Designing a nanobody against PqqD

The target is pyrroloquinoline quinone biosynthesis protein PqqD from candidate division MSBL1. The site spans a face of beta strands, their adjoining loops and the neighbouring helices.

Target sequence: MELSKHAKVRMEKFGAVIFDTLKEDVFTTNEQGAEIVQLLQNGKSQREIIEELTNRYDENHDDIASDVNNFLDELAEKEILVGVE

Starting nanobody sequence: QVQLVESGGGSVQAGGSLRLSCAASGYISSSGAMAWFRQAPGKGDERVAVIFLGDGDTNYADSVKGRFTISQDNAKNTVYLQMNSLKPEDTALYYCASLTPSSRFSIELNWGQGTQVTVSS

Every structure and binding outcome here is computed, and none is measured. Residues are numbered sequentially along each chain, not by an antibody scheme.

At the start, the nanobody's third binding loop, CDR3, makes most of the contacts. Its R104 forms salt bridges with target E59 and D67, its F105 sits among the helices, and its I107 pairs backbone to backbone with target T28. Each candidate mutates the incumbent, meaning the best nanobody so far, and is compared with it.

1. Is there any binding benefit from I107L in CDR3? Yes, a predicted benefit. Leucine keeps the backbone hydrogen bond to target T28 and still rests against T28, T29 and N30. It gives up isoleucine's contact with target F14, and binder F105 loses touch with target L53, so the contacts do not explain the gain. I107L is carried forward.

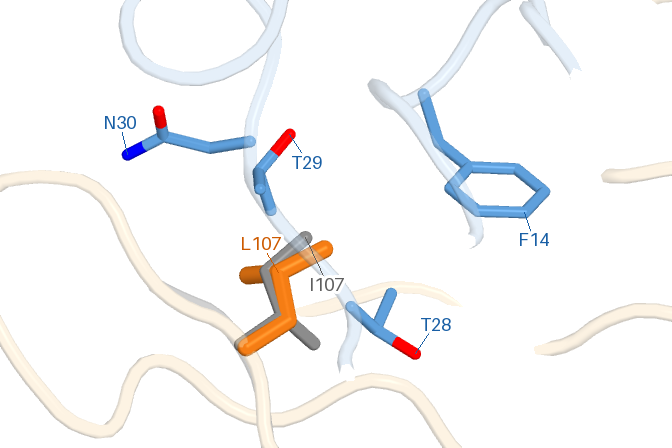
I107L beside target F14, T28, T29 and N30, with the old side chain gray, the new one orange and target residues blue. Throughout, dashed lines are the polar contacts of just the one model drawn; a bond that most other predictions lack is treated as absent in the text.

2. How does predicted affinity change with N59L in CDR2 plus F105Q and L107P in CDR3? It falls sharply, and the candidate cannot be placed reliably. In the incumbent, N59 touches target K13, F105 nestles against target I36, V68 and F71, and L107 bonds to the backbone of target T28. Glutamine is polar and proline lacks a backbone NH, so either could be responsible, though no mutation is isolated.

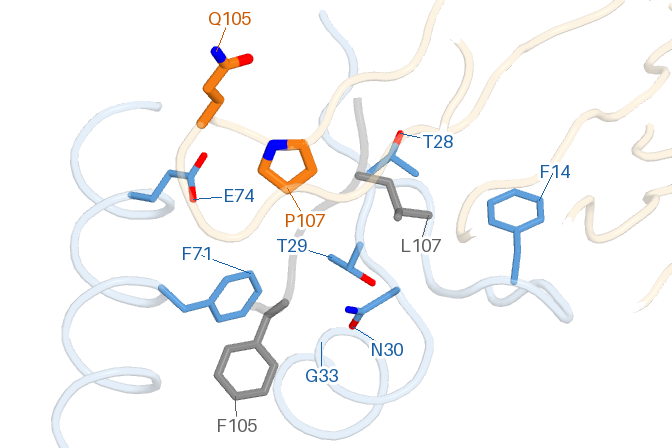
F105Q and L107P laid onto the earlier pose, near target T28, N30, G33 and F71.

3. How does S106G in CDR3 compare with the incumbent? It is predicted to underperform badly. Serine donates a hydrogen bond to target E74, and with glycine no dependable pose emerges. Losing that bond, or loosening the backbone between two contacting residues, may be the cause.

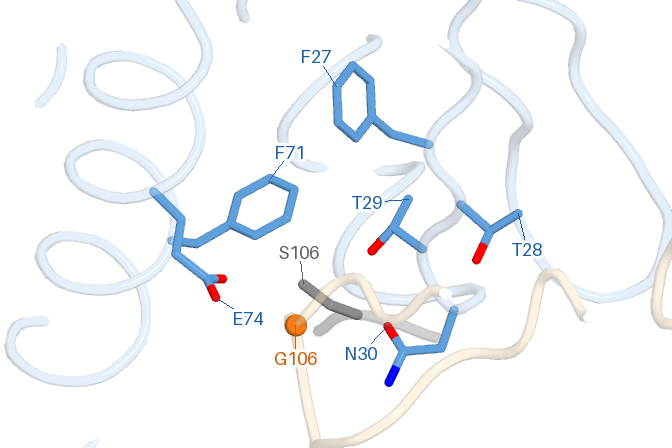
S106G with target F27, T28, F71 and E74.

4. Does binding go up, go down or stay flat with S31L in CDR1 plus S102G and R106 replacing serine (S106R) in CDR3? Up, in the prediction. Positions 31 and 102 make no lasting target contact before or after. Arginine turns serine's hydrogen bond with target E74 into a salt bridge, lies against F27 and F71, and bonds to the T28 backbone. The pose also shifts: binder R47 trades target E12 for F19, binder D45 leaves target R10, and binder A33 and E46 reach target F14 and E24, respectively. Arginine's reach and charge plausibly help, but the gain belongs to the trio, and all three are kept.

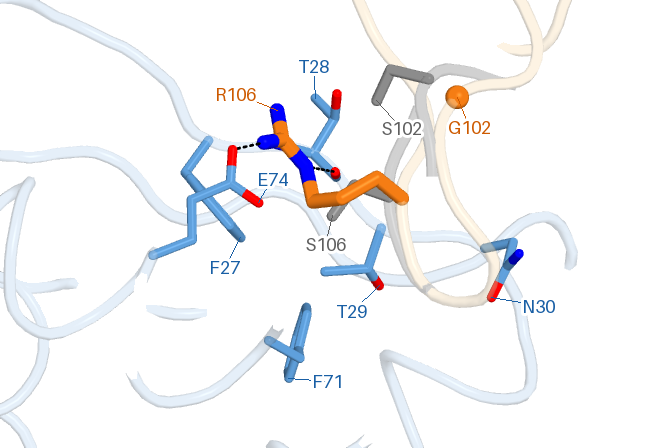
S106R and S102G with target F27, T28, F71 and E74.

5. Would F52L in CDR2 with L107G in CDR3 make a stronger or weaker binder? Much weaker, as modelled. In the shifted pose, F52 covers target R10, E12, V17 and F19, whereas leucine meets only F14. Glycine at 107 preserves the backbone pairing with target T28 but loses the packing around it. Both smaller residues probably leave useful surface uncovered.

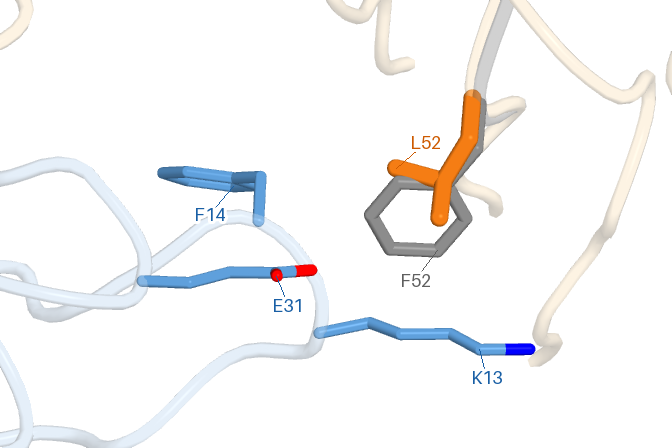
F52L, with the old binder laid onto the new pose, near target K13, F14 and E31.

6. Is anything gained from F52Y and N59T in CDR2 with L99F in CDR3? No, they are a large predicted liability. Residue 52 moves from its patch around target V17 and F19 to K13 and F14, and residue 59 loses target F19. F99 touches target F14 and T28, as leucine does in the incumbent. This suggests trouble in CDR2, although the bulkier F99 could contribute.

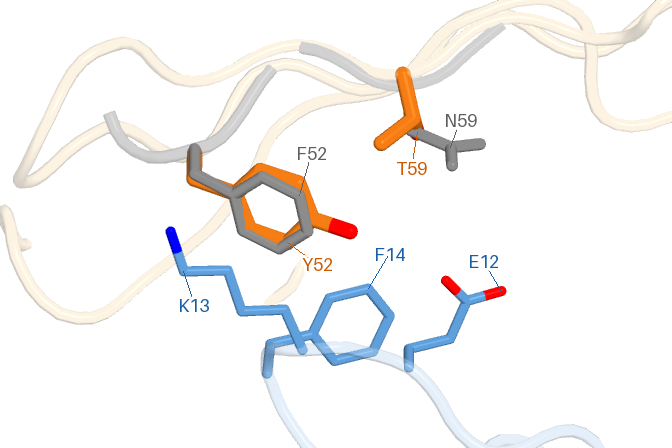
F52Y and N59T, with the old binder laid onto the new pose, near target E12, K13 and F14.

7. What happens to predicted affinity with F105I in CDR3? It drops steeply. Isoleucine retains the backbone bond to target N30 and contact with Q32 and F71, but no longer reaches G33, I36, L53, D67 or V68. Being hydrophobic is apparently not enough: this pocket seems to need the length and flat shape of the phenyl ring.

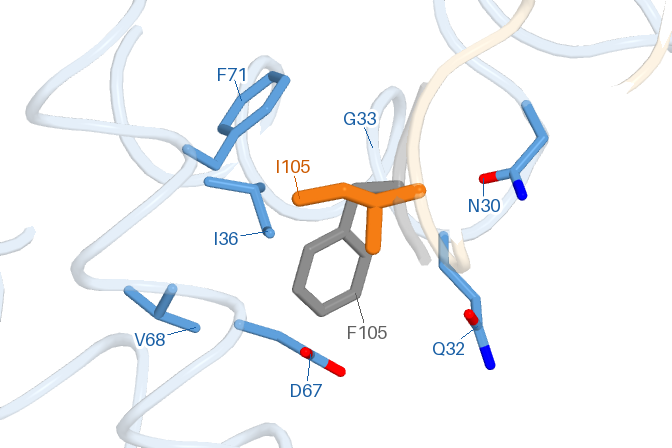
F105I among target Q32, G33, I36, D67, V68 and F71.

8. How does V50P in CDR2 fare against the incumbent? It is expected to do far worse. Valine leans on target F19, while proline finds no stable contact, and binder E46 and R47 lose their interactions with target E24. Proline may distort the local backbone and dislodge the nearby framework.

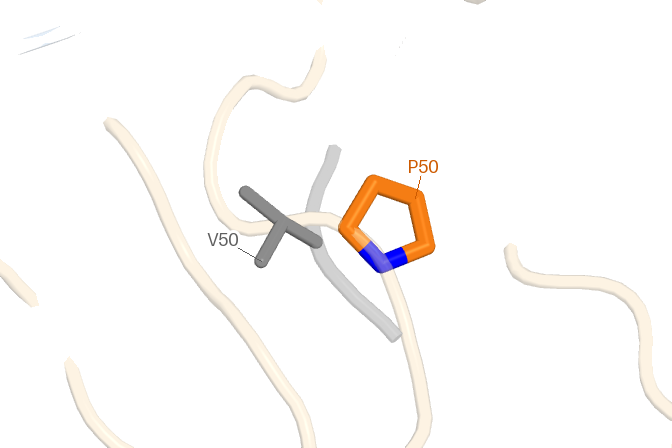
V50P, with the old binder laid onto the new pose and no target residue close enough to draw.

9. Up, down or flat: where does binding go with L31S in CDR1 plus R106S and L107I in CDR3? Far down, by prediction. Serine 106 touches only target F27, giving up F71, E74 and T28, and the pose shifts. I107 keeps most of leucine's contacts, and position 31 still has no steady partner. This candidate is the starting sequence plus S102G, so that glycine alone does not reproduce the progress made.

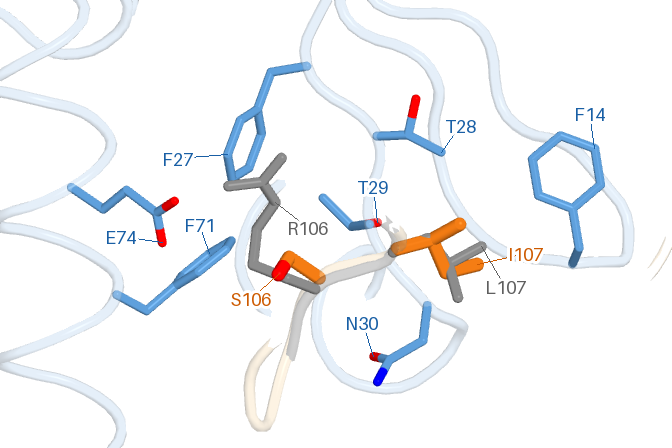
L107I and R106S with target F14, F27, T28, F71 and E74.

10. With N59V in CDR2 plus F105L and R106H in CDR3, would you call the binder stronger or weaker? Far weaker in the prediction, with no trustworthy pose. The mutations replace a contact with target F19, the ring between the helices and the salt-bridge partner of target E74. Leucine is smaller than phenylalanine and histidine is mostly uncharged, so several losses may combine.

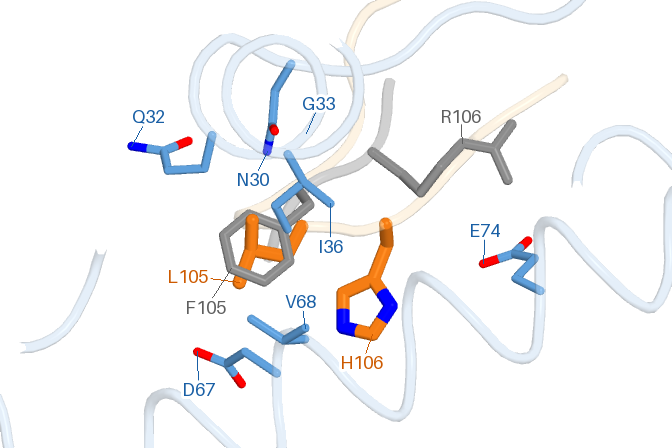
F105L and R106H with target N30, I36, D67, V68 and E74.

11. Does binding benefit from R104F and R106P in CDR3? No, the pair is a severe predicted liability, and its placement is uncertain. The incumbent's arginines pair with target E59, D67 and E74. Removing both charges probably leaves these acids without partners, and proline may also bend the loop.

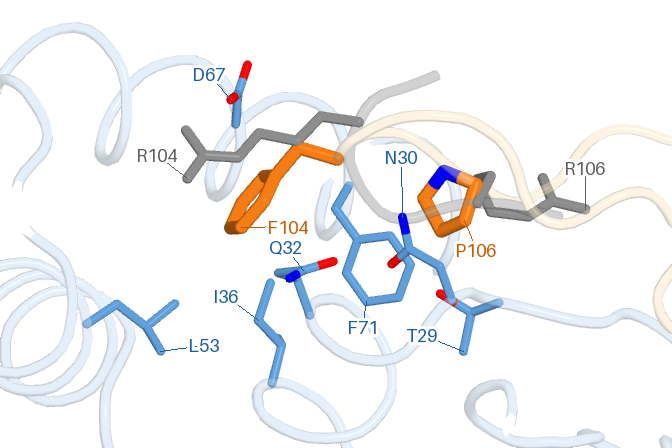
R104F and R106P with target N30, Q32, D67 and F71.

12. How does predicted affinity respond to F52Y in CDR2 with L99M and L107K in CDR3? It falls a long way, and no convincing pose remains. In the incumbent, F52 covers the target's strands, while L99 and L107 both meet target F14 and T28. Burying lysine's charge there could be costly, but its effect cannot be separated from the others.

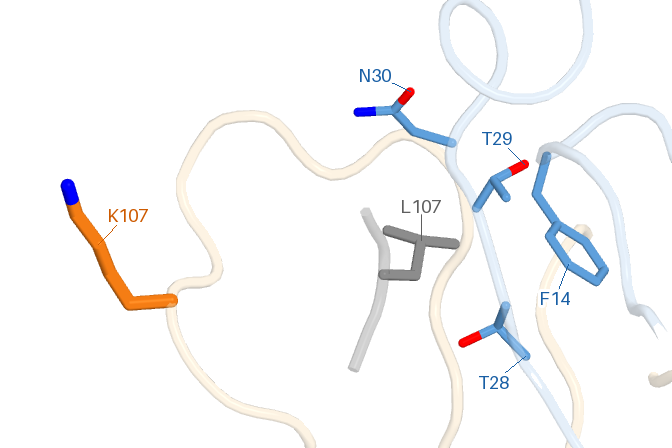
L107K laid onto the earlier pose, near target F14, T28, T29 and N30.

13. How does L99D in CDR3 measure up to the incumbent? It is predicted to fall far short, without a reliable pose. Leucine lies against target F14 and T28. Aspartate is shorter, charged and costly to strip of water, so this single mutation suggests the spot needs a nonpolar side chain.

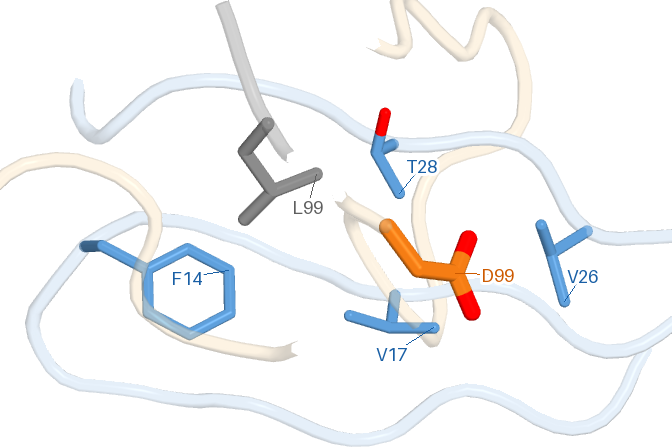
L99D laid onto the earlier pose, near target F14, V17, V26 and T28.

14. Is binding up, down or flat with A33L in CDR1 and G54E in CDR2? Up, as computed. Leucine keeps alanine's contact with target F14 and extends to V17. Where glycine has no steady partner, glutamate forms a salt bridge with target K13, though it also approaches the like-charged E12. Contact with target V26 passes from binder R47 to F37. Added packing, charge pairing or both may explain the gain, and both mutations join the incumbent.

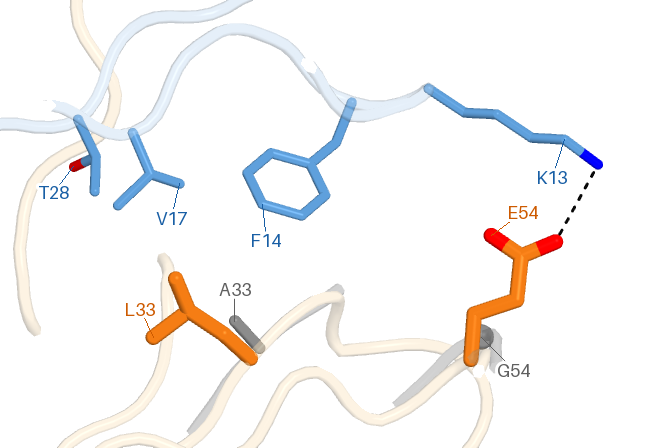
A33L and G54E with target K13, F14, V17 and T28.

15. Would V50L in CDR2 give a stronger or weaker binder? Neither, since predicted binding is about the same. Leucine touches target F19 just as valine does. Binder F37 loses target V26 and binder R47 loses its backbone bond to target E24, with little apparent net cost. The position seems to tolerate a slightly larger aliphatic group, but the incumbent keeps valine.

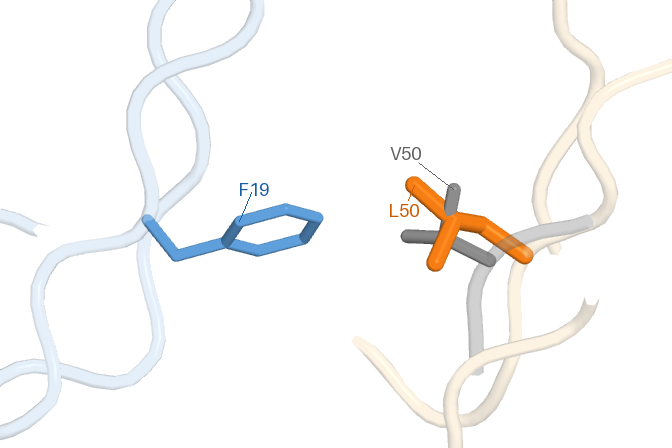
V50L beside target F19.

16. Is there any benefit from N59W in CDR2 with R104H and R106Y in CDR3? None, and the predicted penalty is large. Tryptophan loses target F19. H104 retains target N30 and packing against D67, but forfeits the salt bridges and the bond to Q32. Y106 still lies against target F27 and F71, but loses the T28 bond and offers E74 a hydrogen bond in place of a salt bridge. Much of the CDR3 packing survives, which hints that charge matters here.

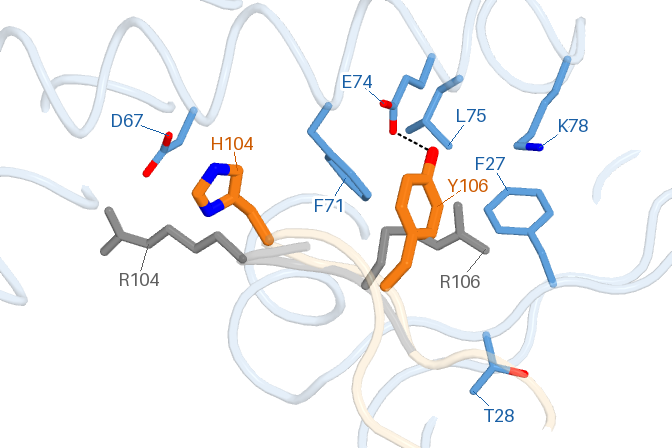
R106Y and R104H with target F27, T28, D67, F71 and E74.

17. What do D57W and N59Y in CDR2 do to predicted affinity? It falls. Tryptophan touches target R10 and F19 but cannot replace aspartate's salt bridge to R10, while tyrosine preserves the contact between position 59 and target F19. The added aromatic surface apparently fails to repay the lost charge pair, though neither mutation is tested alone.

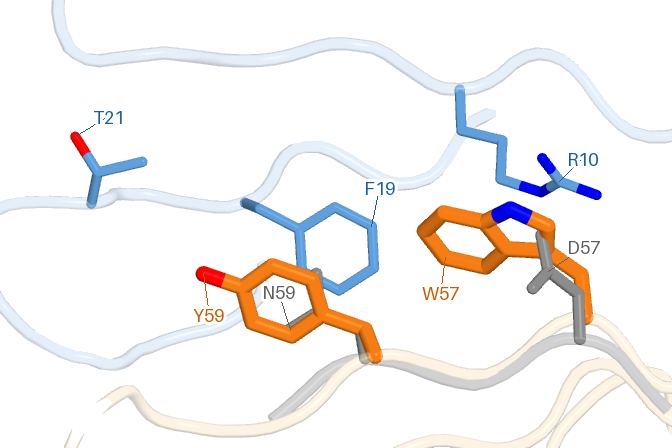
D57W and N59Y with target R10, F19 and T21.

The best design is candidate 14, which carries S31L, A33L, G54E, S102G, S106R and I107L. It is predicted to bind far better than the starting nanobody, and its interface is modelled with confidence.

Final sequence: QVQLVESGGGSVQAGGSLRLSCAASGYISSLGLMAWFRQAPGKGDERVAVIFLEDGDTNYADSVKGRFTISQDNAKNTVYLQMNSLKPEDTALYYCASLTPGSRFRLELNWGQGTQVTVSS

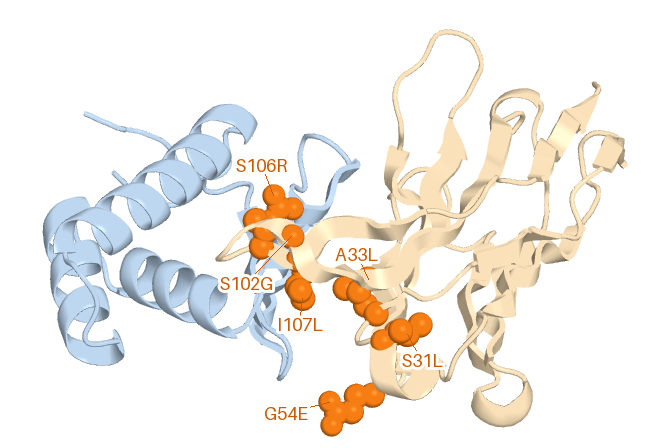
The whole final complex, with the target pale blue, the binder pale orange and side chains that differ from the start as orange spheres.

The predictions favor a binder anchored by CDR3 positions 104 to 107. Phenylalanine at 105 fills the pocket between the helices, flanked by arginines that pair with target E59, D67 and E74. At 107, leucine is preferred to isoleucine, and its backbone pairs with target T28. Single mutations support F105 and L107 directly, while the case for the arginines rests on combined changes.

Across the strands, the predictions favor nonpolar cover for target F14, V17 and F19: leucine at binder positions 33 and 99, phenylalanine at 52, and valine or leucine at 50. Acidic binder residues complete that face, with E54 meeting target K13, and D55 and D57 meeting target R10. Binder L31 and G102 have no demonstrated role of their own.

The predictions argue against shrinking the ring at 105 and against aspartate at 99, glycine at 106 or proline at 50. Combinations that remove the salt bridges, replace F52, or put proline, glycine or lysine at 107 also fare poorly.